Student: The target is ribose-5-phosphate isomerase from Clostridiaceae, possibly just one domain of it: MSIEEKYELIIRAICEVKGIEKDDIFTILKDNNCKYLLFLMMRKYKCNYTDRVKEKLNINNNRTINTNLKKAKEKFLINRDFRETYFEISNLVQNEIKKTGEKIS

The starting nanobody, numbered sequentially along its chain, is: QVQLVESGGGLVQAGGSLRLSCAASGSSFSILLTGWYRQAPGKQRELVAVIVPDILTKYADSVEGRSTISSDNAKNTVYLQLSSLKPEDTAVYYCNAETRDLNGSGPSRDYWGQGTQVTVSS

This is the structural model for those sequences.
């Protein structure tokens, strides 16, 4: 699965679980909890920050990535509802990756 | 229902090492987060380390640099390696796991082990 395919899958999964309009990246980036979920999912599935992905996320430097990851991890540690939402999203992404991996290989 | 069993505690000299294990058992569950806590006599229970596999680890300041938390997801087991042990590390060590029932949609639940004693002599 390409980095772009992982990115799009992650965005769709967040939108599905959070009740956001399909592929509405702007709503994700404006809501801190959704944004934190995005950065955690990017890390979990090793979705690298290519120049194209950084442009879509309006990220100018790696400090922004590291800062959001730190905040996302802090939220994960203290908030049970956030953890439950994370795992719901992760299950959707994981199931789609398994389907693609089984069919491609 | 989930059960947590700690092991690996004991008596050890200052400067020594121990590896604590927390094994989770039960049916149709997943672990979201596992933490190690400790309680010395007359003190409140305090966090030692926490792990979320593949996402994060965090350590209390008192053990940072002297401890390593790790997991074996296939065995539903979390380990806490303690090194350079000091008498002030003497406590009962407990594991806590936040779990989710794979067959249900209810909220996650916390489970605690019975604890394992660590005694560090000078």
């Amino acid at each position: 699965m390409s980095i772009e395919e992982k990115y799009e899958l992650i965005i769709r999964a967040i939108c599905e679980v959070k009740g956001i309009e399909k592929d509405d990246i702007f709503t994700i980036l404006k809501d801190n909890n959704c944004k934190y979920l995005l950065f955690l999912m990017m890390r979990k599935y090793k979705c690298n920050y290519t120049d194209r992905v950084k442009e879509k996320l309006n990220i100018n430097n790696n400090r922004t990535i590291n800062t959001n990851l730190k905040k996302a991890k802090e939220k994960f540690l203290i908030n049970r509802d956030f953890r439950e939402t994370y795992f719901e999203i992760s299950n959707l992404v994981q199931n789609e990756i398994k389907k693609t991996g089984e069919k491609i290989s | 229902q989930v059960q947590l069993v700690e092991s690996g505690g004991g008596l050890v000299q200052a400067g020594g090492s121990l590896r604590l294990s927390c094994a989770a058992s039960g049916s149709s569950f997943s672990i979201l987060l596992t933490g190690w806590y400790r309680q010395a006599p007359g003190k409140q229970r305090e966090l030692v380390a926490v792990i979320v596999p593949d996402i994060l680890t965090k350590y209390a300041d008192s053990v940072e640099g002297r401890s390593t938390i790790s997991s074996d997801n296939a065995k539903n087991t979390v380990y806490l390696q303690l090194s350079s042990l000091k008498p002030e590390d003497t406590a009962v060590y407990y594991c806590n796991a936040e779990t989710r029932d794979l067959n249900g949609s209810g909220p996650s639940r916390d489970y605690w082990g019975q604890g394992t004693q660590v005694t560090v002599s000078s």

Tutor: All structures here, and all verdicts on binding, are computed rather than measured.

Student: What does K58R do? Binder Lys58, in CDR2, rests against target Leu77.

Tutor: Predicted binding is essentially unchanged, so the starting design remains our reference. Arginine keeps that contact and adds a salt bridge to target Glu74, while binder Ser30 and Arg100 pick up target Phe87. These extra contacts bring no clear benefit.

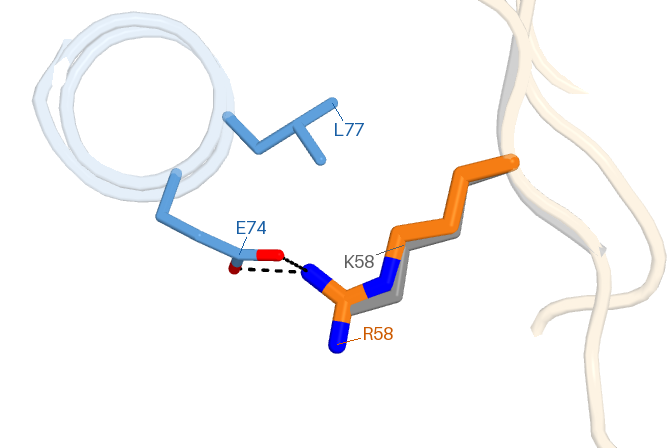
K58R beside target Glu74 and Leu77, with the old side chain gray, the new one orange and target residues blue. Only one of the repeated predictions is pictured each time, with dashes for its possible hydrogen bonds; the text follows the consensus of the predictions, so the two can differ.

Student: How about L33P in CDR1, where the leucine lies against target Arg83?

Tutor: It is predicted to weaken binding. The variant has no reliable placement on the target, so I can only infer a cause: proline shortens the side chain's reach and may distort the loop.

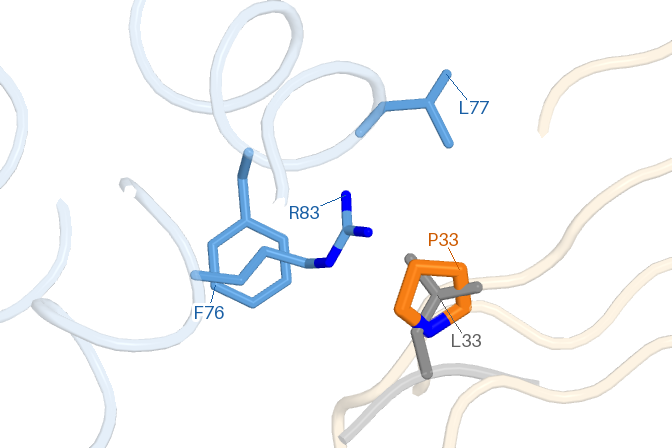
L33P with target Phe76, Leu77 and Arg83.

Student: In CDR3, binder Arg109 only grazes target Arg80. What happens with R109K?

Tutor: The prediction hardly moves. Lysine is just as marginal a neighbor, and it keeps the same charge.

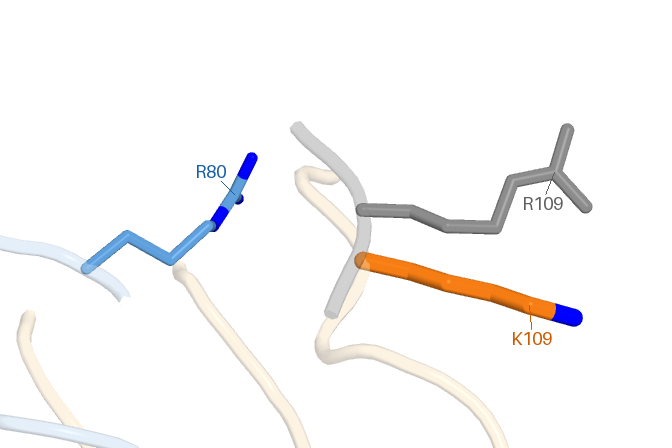
R109K near target Arg80.

Student: Binder Ile55, in CDR2, nestles against target Phe76 and Tyr86, and its backbone hydrogen-bonds to target Arg43. And I55T?

Tutor: Weaker binding is predicted, with a pose too uncertain to read contacts from. Threonine is smaller and more polar, so it probably covers those aromatic rings less well.

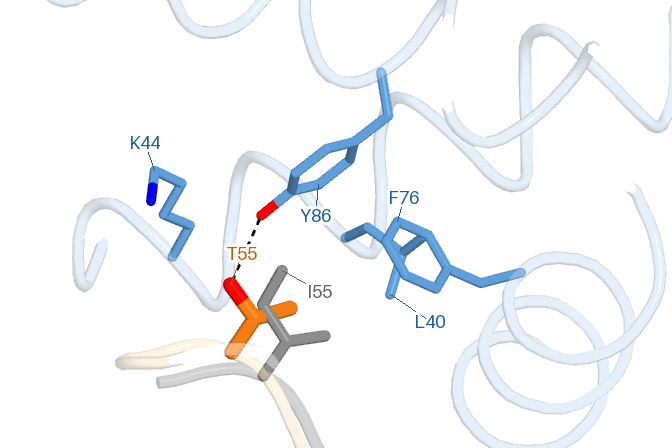
I55T among target Leu40, Lys44, Phe76 and Tyr86.

Student: Back at binder Leu33, which touches target Arg83, what about L33I?

Tutor: That replacement is predicted to preserve binding. Isoleucine leans on target Phe76 instead, and binder Leu56 loses its contact with that ring. A branched hydrocarbon of the same size seems an adequate substitute.

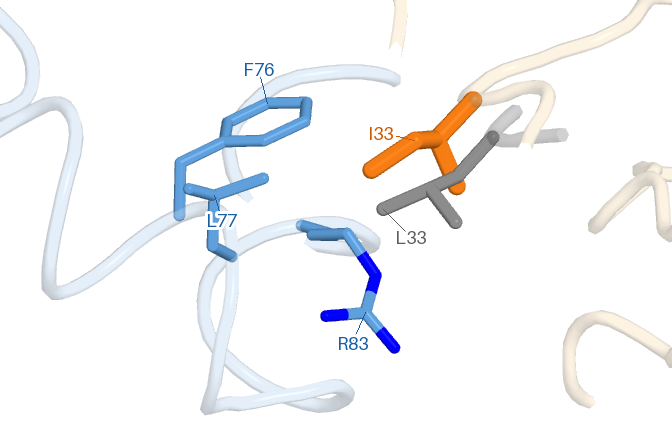
L33I with target Phe76, Leu77 and Arg83.

Student: Binder Asp54, in CDR2, just brushes target Arg43. Does D54E matter?

Tutor: Predicted binding stays about level. The longer glutamate finds no lasting partner, and there was little contact to lose.

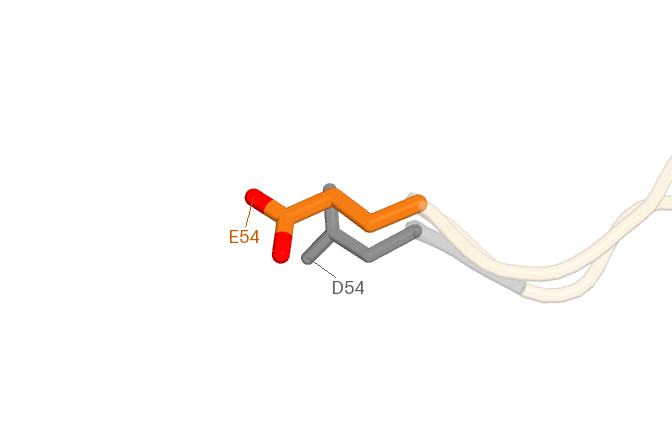
D54E, with no target residue close enough to draw.

Student: Binder Ser108, in CDR3, hydrogen-bonds to target Arg80 and Glu84 through both backbone and side chain, and also presses against Glu84. What does S108G do?

Tutor: It leaves predicted binding much as it was. Glycine retains the backbone bonds to both residues, though binder Leu56 loses touch with target Phe76. The serine side chain appears dispensable.

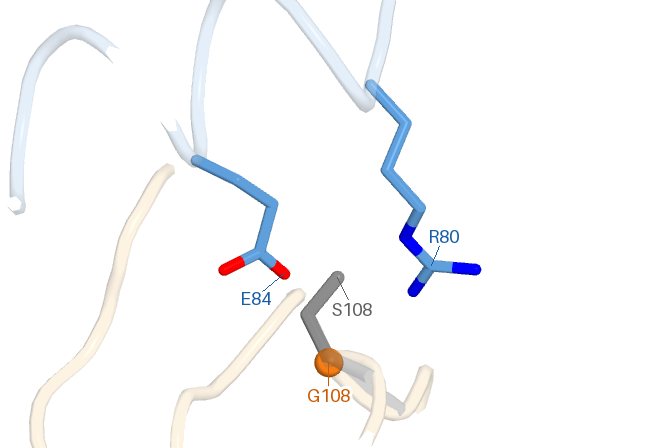
S108G beside target Arg80 and Glu84.

Student: And R109L, replacing the binder arginine at the fringe of target Arg80?

Tutor: No real change is predicted. Leucine also only skims Arg80. With arginine, lysine and leucine faring alike, charge seems unimportant at this position.

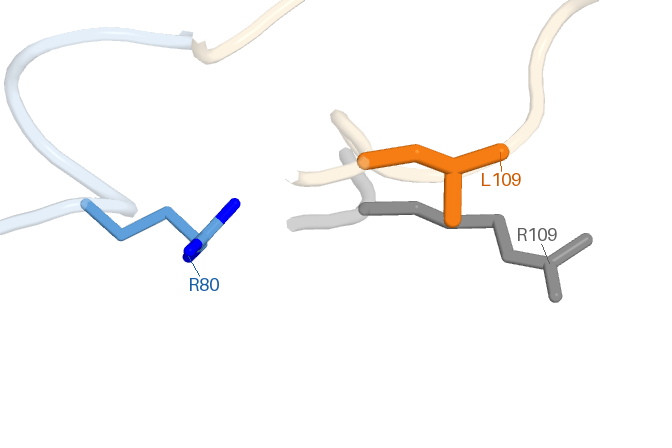
R109L near target Arg80.

Student: Binder Val52, in CDR2, sits against target Phe76. What comes of V52A?

Tutor: It is predicted to strengthen binding greatly, and this variant becomes the reference. Alanine still touches Phe76, and the backbone of binder Asp54 gains a hydrogen bond to target Arg43. The smaller side chain probably lets the loop settle more comfortably against the target.

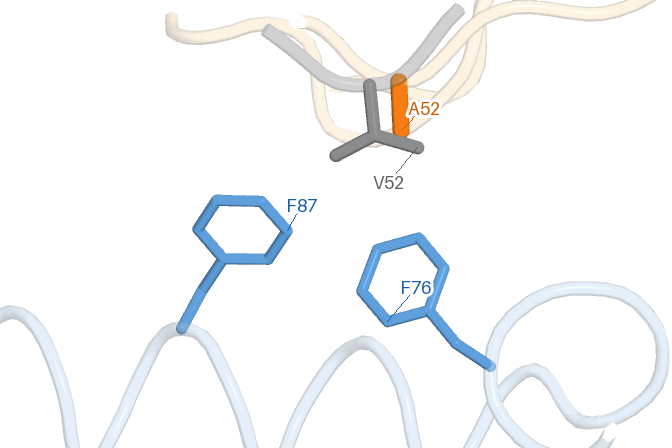
V52A with target Phe76 and Phe87.

Student: Nearby, binder Leu56 contacts target Lys73, Phe76 and Leu77. What if we add L56A?

Tutor: The replacement is predicted to strengthen binding, so the reference now carries both alanines. Ala56 keeps Lys73 and Leu77 but gives up Phe76. Binder Val50 and Lys58 also leave Leu77, and binder Leu32 leaves target Glu84. These losses don't explain the gain, although less bulk may ease the fit of CDR2.

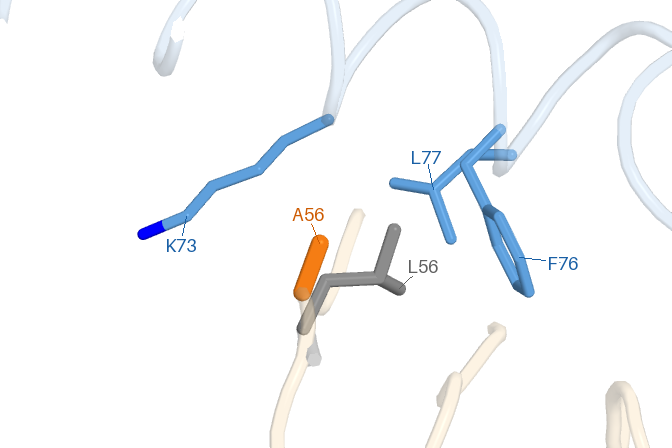
L56A with target Lys73, Phe76 and Leu77.

Student: In this reference, binder Leu32 in CDR1 lies against target Arg83 and Phe87. How does L32D fare?

Tutor: Stronger binding is predicted, and it joins the alanines in the reference. Aspartate keeps only Phe87. Binder Glu98 loses its packing against Arg83 and comes near the like-charged target Glu84, while binder Ser108 stops pressing on Glu84. A negative charge may suit this arginine-bearing surface, but Asp32 shows no salt bridge, so the cause is unclear.

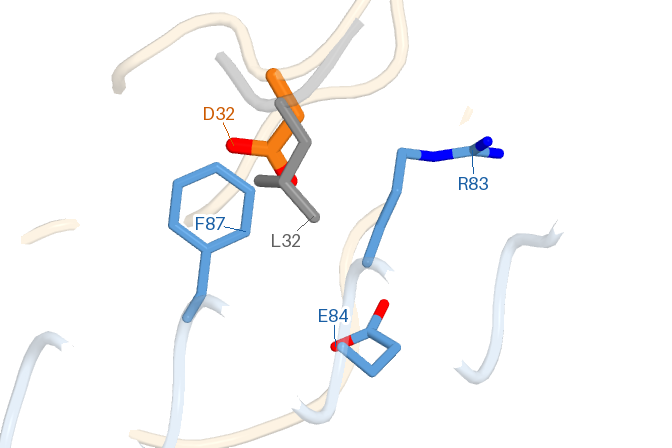
L32D with target Arg83, Glu84 and Phe87.

Student: Binder Pro107, in CDR3, makes only glancing contact with target Glu84. What about P107V?

Tutor: Binding is predicted to hold steady, so the reference keeps proline. Valine is equally peripheral. Binder Glu98 is no longer close to Glu84, but easing that possible repulsion has no evident payoff.

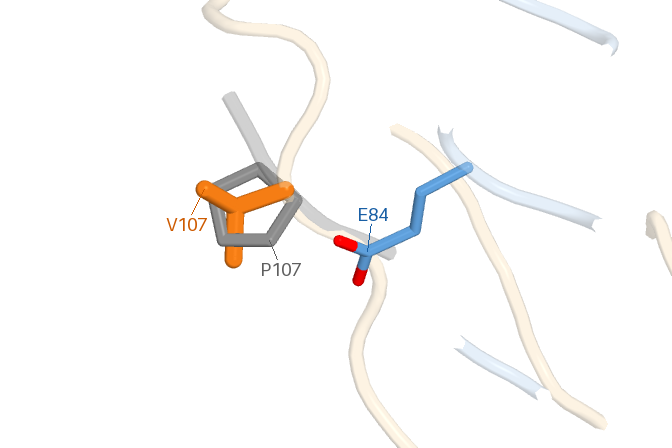
P107V near target Glu84.

Student: Binder Asp110, also in CDR3, forms a salt bridge with target Arg80. What does D110I do?

Tutor: It makes little difference to predicted binding and isn't carried forward. The bridge disappears, and isoleucine scarcely reaches Arg80. Perhaps binder Glu98, which also pairs with that arginine, is enough.

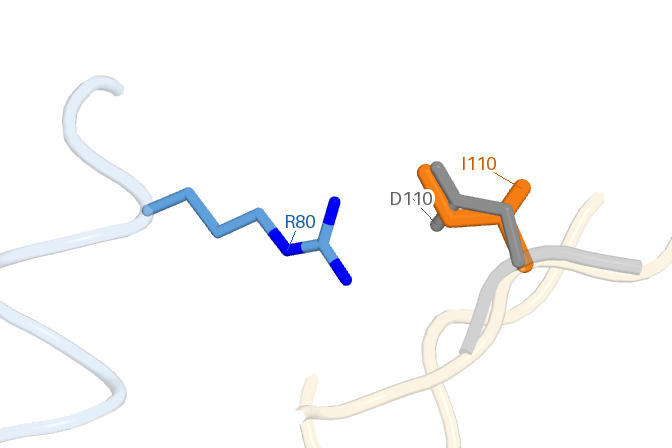
D110I near target Arg80.

Student: Binder Glu98, in the same loop, lies along target Arg80, forms salt bridges with Arg80 and Arg83, and sits near Glu84. And E98A?

Tutor: That is predicted to weaken binding. Alanine manages only a faint contact with Arg83. Both bridges go, as do the side-chain hydrogen bonds from binder Ser108 to target Arg80 and Glu84. Since the serine side chain looked dispensable earlier, the lost bridges are the likelier cause.

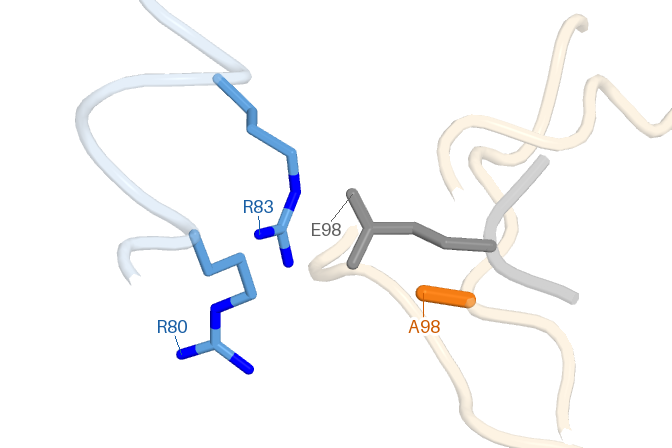
E98A with target Arg80 and Arg83.

Student: What about L33D, at the binder leucine resting on target Arg83?

Tutor: Predicted binding weakens sharply, and no trustworthy pose emerges. Although an arginine is nearby, so is target Phe76, and a carboxylate may be costly to bury there. Taken with the proline and isoleucine variants, this suggests a need for a sizable hydrophobic side chain.

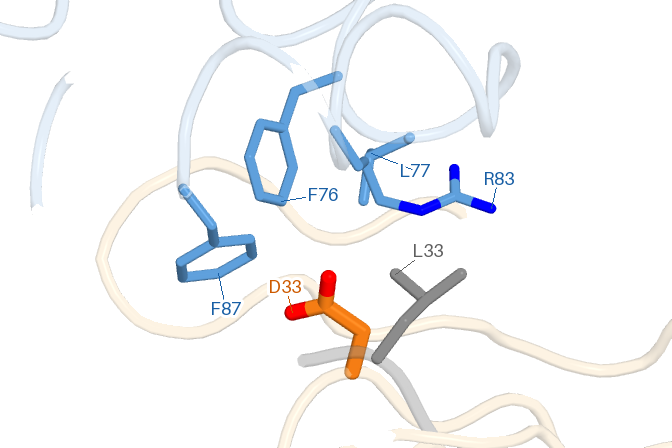
L33D, with the variant laid onto the earlier design's pose, near target Phe76, Leu77, Arg83 and Phe87.

Student: Binder Ala52 touches target Phe76. What follows from A52I?

Tutor: It is predicted to weaken binding substantially. Isoleucine touches both Phe76 and target Leu77, and binder Lys58 regains Leu77, but binder Ala56 loses target Lys73. Binder Asp32 replaces Glu98 as the acid near target Glu84. Alanine outperforms both valine and isoleucine, which suggests that bulk here pushes the binder into a poorer fit.

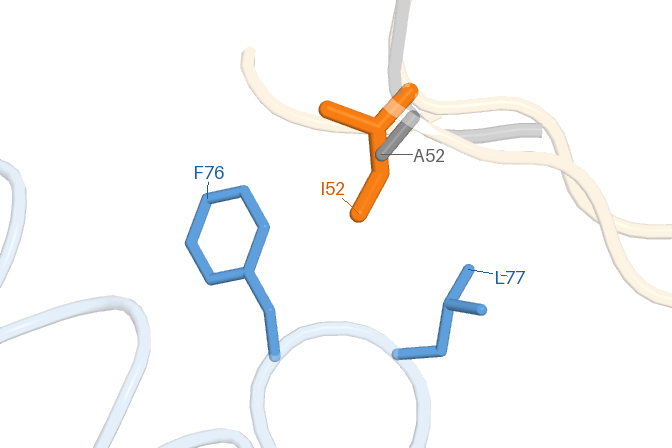
A52I with target Phe76 and Leu77.

Student: And I55R, where the binder's isoleucine meets target Phe76 and Tyr86?

Tutor: The prediction is for weaker binding. Arginine holds no stable contact with the target. Binder Asp54 loses its bond to target Arg43, Ala56 leaves target Lys73, and Lys58 meets target Ile78. Again binder Asp32, rather than Glu98, lies near target Glu84. As with threonine, a polar side chain seems a poor match for the aromatic pair.

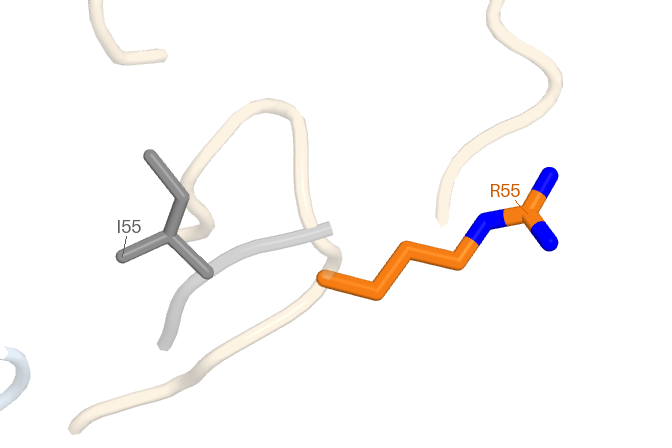
I55R, with the old binder laid onto the new pose and no target residue close enough to draw.

Student: Which design comes out best overall?

Tutor: The one carrying V52A, L56A and L32D, which has a confidently modelled interface and is predicted to bind far more strongly than the start: QVQLVESGGGLVQAGGSLRLSCAASGSSFSIDLTGWYRQAPGKQRELVAVIAPDIATKYADSVEGRSTISSDNAKNTVYLQLSSLKPEDTAVYYCNAETRDLNGSGPSRDYWGQGTQVTVSS

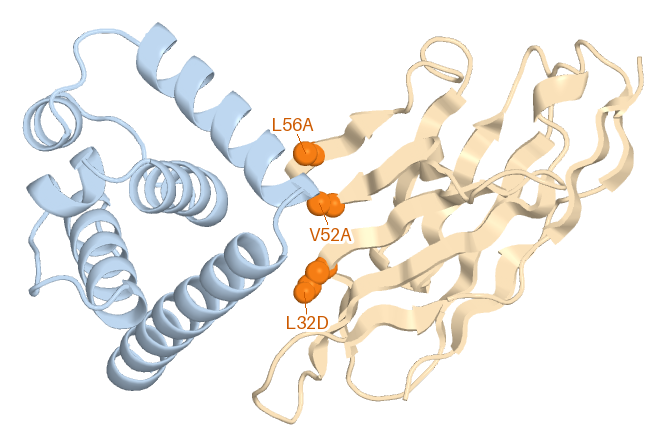
The whole final complex, with the target pale blue, the binder pale orange and side chains that differ from the start as orange spheres.

Student: So what does this target want from a binder?

Tutor: The predictions favor a snug fit against its helices, with hydrophobic contact on one patch and charge pairing on another. In CDR2, they favor isoleucine at 55 against target Phe76 and Tyr86, flanked by small alanines: 52 on Phe76, and 56 on Lys73 and Leu77. The backbone of binder Asp54 bonds to target Arg43.

In CDR1, they favor leucine or isoleucine at 33, and aspartate over leucine at 32, beside target Phe87. In CDR3, they favor glutamate at 98, bridging target Arg80 and Arg83. The backbone at binder 108 holds target Arg80 and Glu84, and binder Arg100 pairs with Glu84 and touches Phe87, though its contribution is untested.

Binder positions 54, 58 and 107 to 110 tolerate the replacements tried. The predictions argue against bulk at 52 or 56, polar side chains at 55, proline or aspartate at 33, and removing the acid at 98.